Mutating a minibinder against a Bacillaceae STAS domain-containing protein

The target was a STAS domain-containing protein from Bacillaceae: MLINFMNAGDVLNIAFTNDIHFESSHQLEEELFAYQGLDDYKWVVIDFSKVGFVDSTGISLLLKWIYPMSQHAKVELIHVSEPVQNIFKICKLDQFAQIHS

The starting binder was an 84-residue minibinder: MRPRKSVREMMAEILEIADSFGVPEEEIYRAFRRLRRKFKGDEELLDRYFYNLYRAFREIKDIFGDNPEFAKDVMEWFVEDAVR

Predicted structure:
Amino acid sequence: MLINFMNAGDVLNIAFTNDIHFESSHQLEEELFAYQGLDDYKWVVIDFSKVGFVDSTGISLLLKWIYPMSQHAKVELIHVSEPVQNIFKICKLDQFAQIHS
Amino acid sequence: MRPRKSVREMMAEILEIADSFGVPEEEIYRAFRRLRRKFKGDEELLDRYFYNLYRAFREIKDIFGDNPEFAKDVMEWFVEDAVR
């Protein structure tokens, strides 16, 4: 399992268990888009503490997944390492999600 | 399940999107040449990377189309990263 979903009251907590890149992208896409009821949450927190590397395939997947979510929920990306945070800012994820170290 | 576009159709769309946001055509061709060199002899893998770039450009256009400077920056990063 590459993604853990866990609700805590009104907040949906999501955690990646490994890097987000080309080789994991097929399974990640299946797990990301299989979760039903995502639209029911107005606050989503995504934990990147186990993510040390993201490539362009991973960014494409994150944009496709997070942008629609951000249109109806507050999205926070937490425990984002400095190298990954730099990539997220270059790719403008900070325009629709809050990014924290 | 939708029919996949041909490589020619996908390249045409990539180039059209790139042009509309000021990404030089030569950057796209350079990236494609580097991908072909990197994955020489593995057409399936090359196809997957090419398809991913195509999807990425469409997604960037959808998300950042009203902010062309953002779209250009993101597209150029994707092109640069494509051969990593």
């Amino acid at each position: 399992m590459l993604i853990n979903f866990m609700n805590a009251g009104d907040v949906l907590n999501i955690a990646f268990t490994n890097d987000i890149h080309f080789e994991s992208s097929h399974q990640l896409e299946e797990e990301l888009f299989a979760y039903q009821g995502l639209d029911d949450y107005k606050w989503v927190v995504i934990d990147f503490s186990k993510v040390g590397f993201v490539d362009s395939t991973g960014i494409s997947l994150l944009l496709k997944w997070i942008y629609p979510m951000s249109q109806h929920a507050k999205v926070e990306l937490i425990h984002v390492s400095e190298p990954v945070q730099n990539i997220f800012k270059i790719c403008k994820l900070d325009q629709f999600a809050q990014i924290h170290s | 399940m939708r029919p996949r576009k041909s490589v020619r159709e996908m390249m045409a769309e990539i180039l059209e999107i790139a042009d509309s946001f000021g990404v030089p055509e030569e950057e796209i061709y350079r990236a494609f040449r580097r991908l072909r060199r990197k994955f020489k002899g593995d057409e399936e893998l090359l196809d997957r990377y090419f398809y991913n770039l195509y999807r990425a450009f469409r997604e960037i256009k959808d998300i950042f189309g009203d902010n062309p400077e953002f779209a250009k920056d993101v597209m150029e990063w994707f092109v640069e990263d494509a051969v990593r």

All structures and mutation effects described here came from computational predictions, and none was measured.

The first mutant was Tyr49Glu, in binder helix 3, where the tyrosine lay against target Phe22. Predicted affinity fell sharply, and the binder could no longer be placed reliably on the target. A short, negatively charged side chain was probably a poor cover for the phenyl ring.

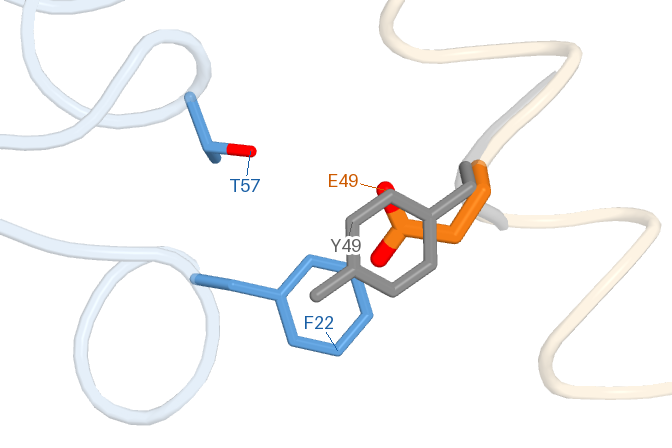
Tyr49Glu overlaid on the earlier pose near target Phe22 and Thr57, with the old side chain gray, the new one orange and target residues blue. Here and below, any dashes link polar atoms that lie close in one sampled model; some don't hold up in repeat predictions, and the text doesn't count them.

Glu59Gln changed a helix 3 residue that rested on target Lys64. It was predicted to be neutral and was not kept. The glutamine still touched Lys64 and added hydrogen bonds to target Ser60, which may only have repaid the cost of taking these polar groups out of water.

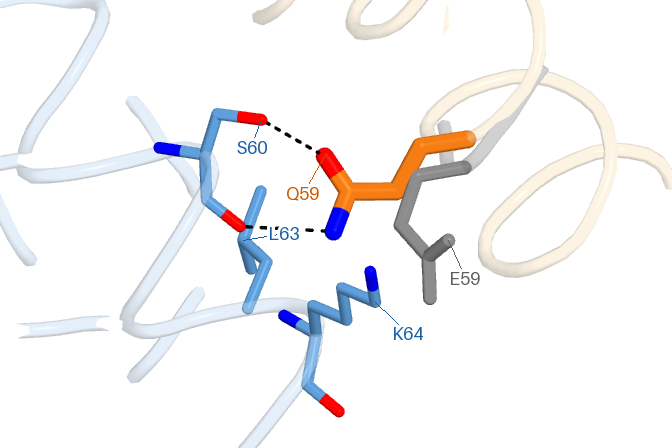
Glu59Gln beside target Ser60, Leu63 and Lys64.

In helix 4, Phe78Ile replaced a ring that contacted target Ser56, Ile59, Ser60 and Leu63. Predicted affinity rose, making this the running best. The isoleucine reached only Ser56 and Ile59, but binder Trp77 and Asp81 both gained contact with target Asp55. The smaller side chain may have let the helix settle more comfortably.

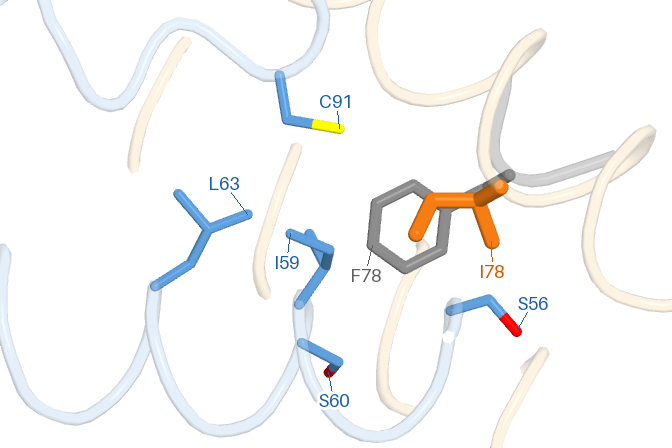
Phe78Ile among target Ser56, Ile59, Ser60, Leu63 and Cys91.

Ala82Ser added a hydroxyl to a helix 4 residue that just grazed target Ser56. Predicted affinity held steady, so alanine stayed. The serine hydrogen-bonded to Ser56, and binder Asn52 met target Phe22, but again a new hydrogen bond brought no clear benefit.

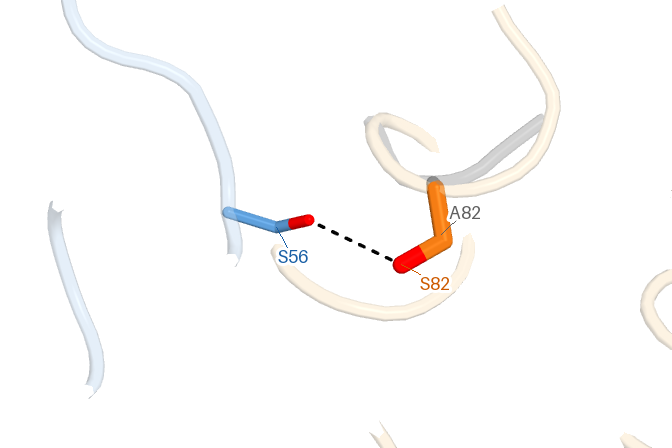
Ala82Ser next to target Ser56.

Ile63Val shortened a helix 3 side chain lying against target Leu63 and Tyr67. The mutation was predicted to be strongly deleterious and was dropped. Valine kept both partners, so the contacts did not explain the size of the loss.

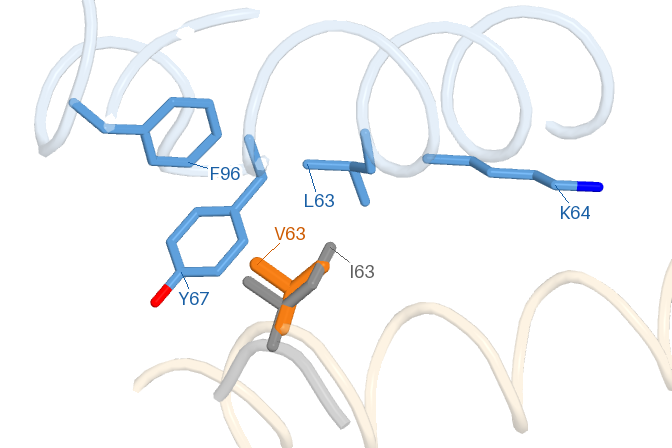
Ile63Val with target Leu63, Lys64, Tyr67 and Phe96.

Glu59Thr returned to the binder glutamate that leaned on target Lys64. This mutation was predicted to be beneficial and joined Phe78Ile in the running best. Threonine touched the same lysine. Since glutamine had made no difference earlier, a compact, branched shape may have mattered more than removal of the charge.

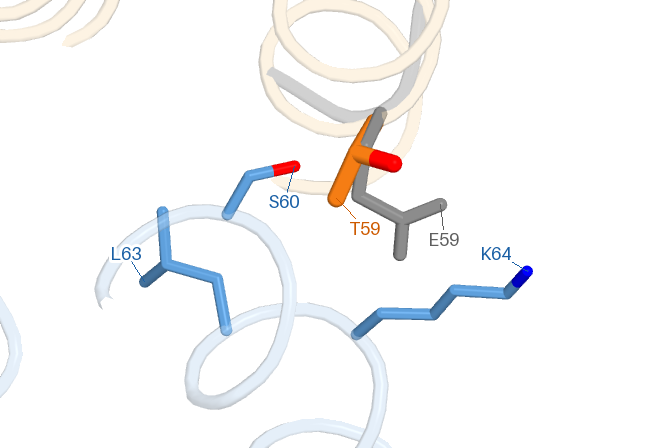
Glu59Thr beside target Ser60, Leu63 and Lys64.

Glu16Ala altered a helix 1 position with no lasting target contact. Predicted affinity hardly moved, and the glutamate was retained. Alanine made no steady contact either, as expected away from the interface.

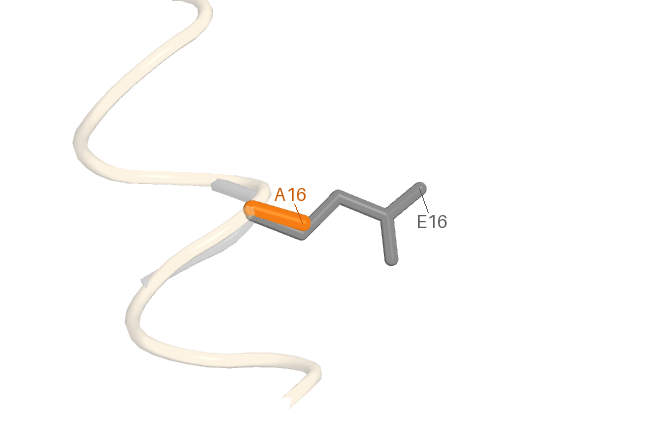
Glu16Ala, with no target residue near enough to show.

The next mutant combined Asp19Arg, Tyr49Arg, Ile60Val and Phe70Asp. In the binder, Asp19 of helix 1 had no stable partner, Tyr49 lay on target Phe22, Ile60 of helix 3 brushed target Leu63, and Phe70 of helix 4 contacted target Lys92 and Gln95. Predicted affinity rose, and all four mutations entered the running best.

Binder Asp70 now formed a salt bridge with Lys92 and a hydrogen bond with Gln95, while Arg19, Arg49 and Val60 behaved much like their predecessors. Binder Ile63 gained target Phe96, and binder Ile78 lost target Ile59. Pairing an acid with the lysine was a plausible source of the gain, although no mutant tested it alone.

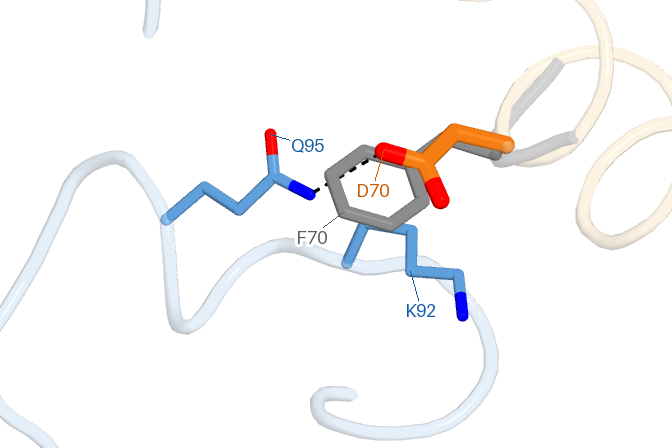
Phe70Asp facing target Lys92 and Gln95.

Asp73Glu lengthened a helix 4 residue that also formed a salt bridge with target Lys92. The change was predicted to be neutral, and aspartate stayed. Glutamate preserved the bridge, suggesting that the flexible lysine could accommodate either length.

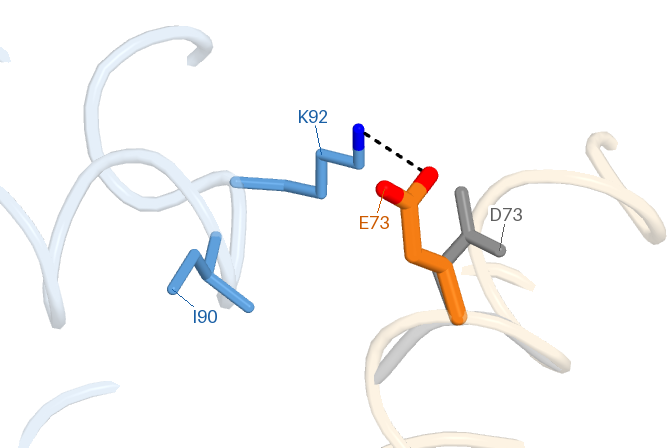
Asp73Glu near target Ile90 and Lys92.

Arg49Ile, Phe64Ile, Val74Ile and Trp77Leu came together. On helix 3, Arg49 had touched target Phe22, and Phe64 target Leu63, Lys92 and Phe96. On helix 4, Val74 had met target Cys91 and Lys92, while Trp77 spanned target Asp55, Ser56, Ile59, Ile87, Ile90 and Cys91. Predicted affinity fell steeply, and the set was discarded. No dependable binding arrangement emerged. Losing two aromatic rings may have hollowed out the interface, but the blame could not be assigned to one mutation.

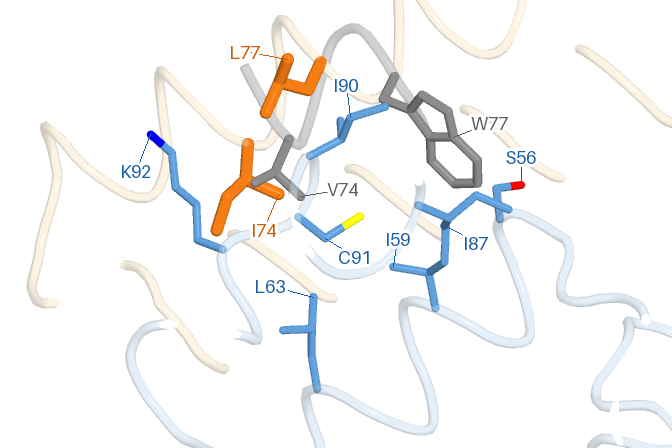
Trp77Leu and Val74Ile with target Ile59, Ile87, Ile90, Cys91 and Lys92.

Glu13Val replaced a helix 1 residue that had no consistent partner on the target. Predicted affinity was essentially unchanged, as was the running best. The valine likewise stayed clear of the target.

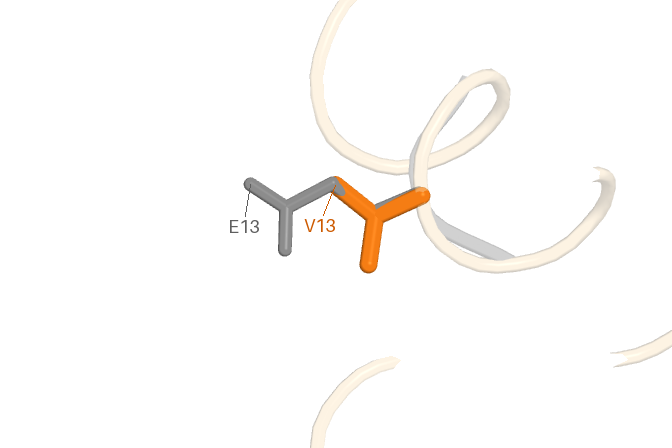
Glu13Val, with no target residue within drawing range.

Another mutant carried Arg48Pro, Thr59Gln, Trp77Gln and Ile78Thr. The old residues had contacted, respectively, target Phe22, Lys64, the patch around Ile87 and Ile90, and Ser56. The combination was predicted to be highly deleterious and was not kept. The binder's placement became uncertain. Proline could have disrupted helix 3, and the polar replacements in helix 4 probably suited the largely hydrophobic surface poorly.

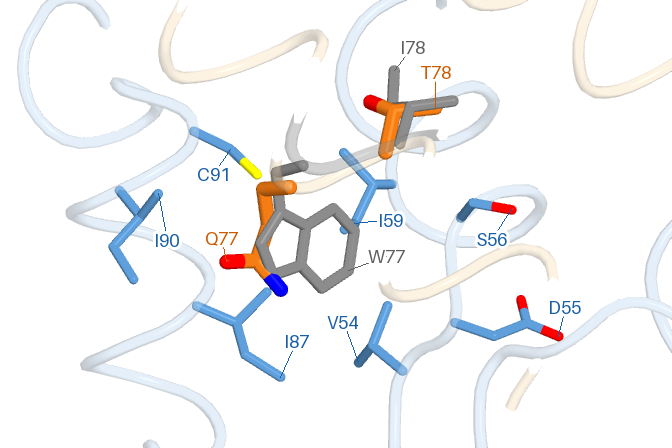
Trp77Gln and Ile78Thr near target Ser56, Ile59, Ile87, Ile90 and Cys91.

Tyr29Glu, Arg49Lys, Thr59Val and Ile78Val followed as a group. Tyr29, in binder helix 2, had no steady contact, while the others touched target Phe22, Lys64 and Ser56, respectively. Predicted affinity stayed level, leaving the running best in place. Glu29 remained off the interface and the others kept their partners, suggesting that similar shapes could substitute there.

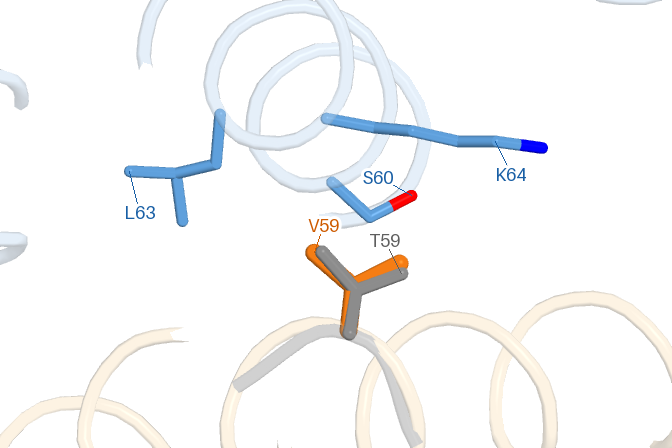
Thr59Val beside target Ser60, Leu63 and Lys64.

Next came Arg49Trp, Ile63Val, Asp73Glu and Trp77Phe. Binder Arg49 had rested on target Phe22, Ile63 on target Leu63, Tyr67 and Phe96, and Asp73 on target Lys92, while Trp77 covered its broad patch. Predicted affinity fell, and the mutant was set aside. The first three positions kept their partners, and binder Thr59 gained target Leu63. Phe77, however, held only target Ile87, Ile90 and Cys91, losing Asp55, Ser56 and Ile59. The smaller ring's shorter reach was a likely contributor, though it was not tested separately.

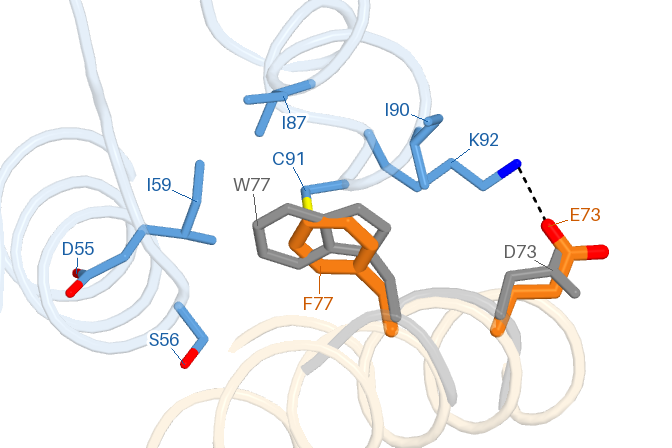
Trp77Phe and Asp73Glu with target Asp55, Ser56, Ile59, Ile87, Ile90, Cys91 and Lys92.

Ala56Phe enlarged a helix 3 residue that only skimmed target Ser60. A large fall in predicted affinity followed, so alanine remained. The ring reached target Ser56, Ile59, Ser60 and Leu63, but binder Val74, Trp77 and Ile78 lost contact with target Lys92, Asp55 and Ser56, respectively. The added bulk probably wedged helix 4 away from the target.

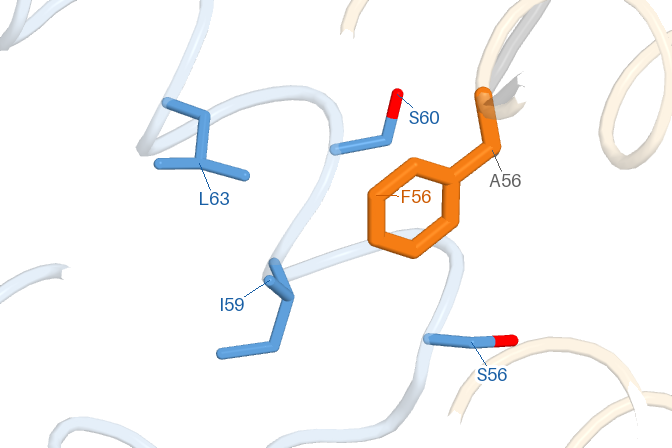
Ala56Phe among target Ser56, Ile59, Ser60 and Leu63.

Arg48Glu, Ile63Val, Ile78Val and Ala82Ser were tried together. Binder Arg48 had contacted target Phe22, and Ile63 target Leu63, Tyr67 and Phe96, while Ile78 touched target Ser56 and Ala82 grazed it. The set was predicted to be neutral and was not adopted. These contacts all persisted, and binder Thr59 gained target Leu63. Ile63Val, so costly alone in an earlier design, was tolerated here, so its effect apparently depended on the surrounding sequence.

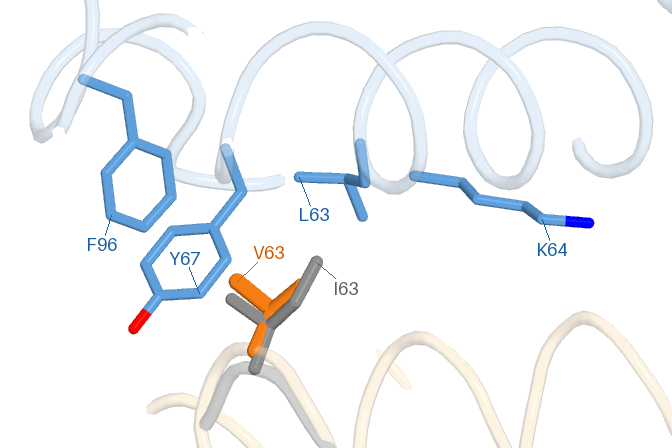
Ile63Val with target Leu63, Lys64, Tyr67 and Phe96.

The best design overall carried Asp19Arg, Tyr49Arg, Glu59Thr, Ile60Val, Phe70Asp and Phe78Ile. Its interface was modelled with confidence, and its predicted affinity was far above that of the starting binder. Its sequence was: MRPRKSVREMMAEILEIARSFGVPEEEIYRAFRRLRRKFKGDEELLDRRFYNLYRAFRTVKDIFGDNPEDAKDVMEWIVEDAVR

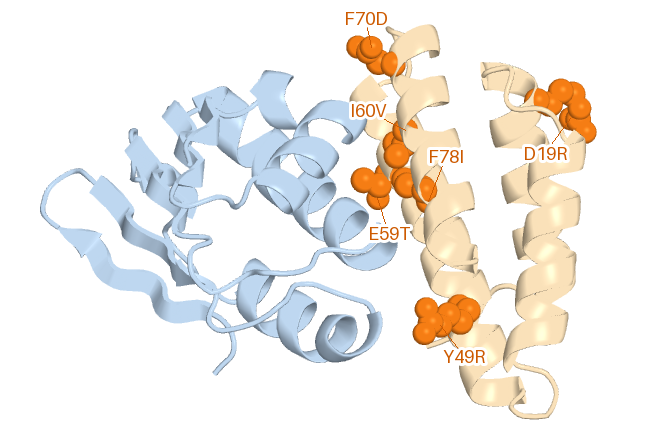
The final complex, with the target pale blue, the binder pale orange and side chains that differ from the start as orange spheres.

The predictions favored a binder that presented a hydrophobic face on helices 3 and 4. Tryptophan at binder position 77 bridged target Ile59 and the Ile87, Ile90 and Cys91 patch, and every mutant that replaced it fared worse, though always alongside other mutations. Binder Ile63 and Phe64 covered target Leu63 and Phe96, with isoleucine the safer choice at 63, and binder Val74 lay on target Cys91. Nearby binder positions suited compact side chains: alanine at 56, threonine or perhaps valine at 59, and isoleucine or perhaps valine at 78.

Around that face, the favored design placed acids at binder positions 70 and 73 against target Lys92, Asp81 against target Ser56, and Arg55 against target Glu29. Binder Leu45, Arg48, Arg49 and Asn52 surrounded target Phe22, with tyrosine or lysine also appearing workable at 49. The predictions argued against glutamate at 49, bulky rings at 56 or 78, a smaller or polar residue at 77, and counting on an extra hydrogen bond alone to improve a design.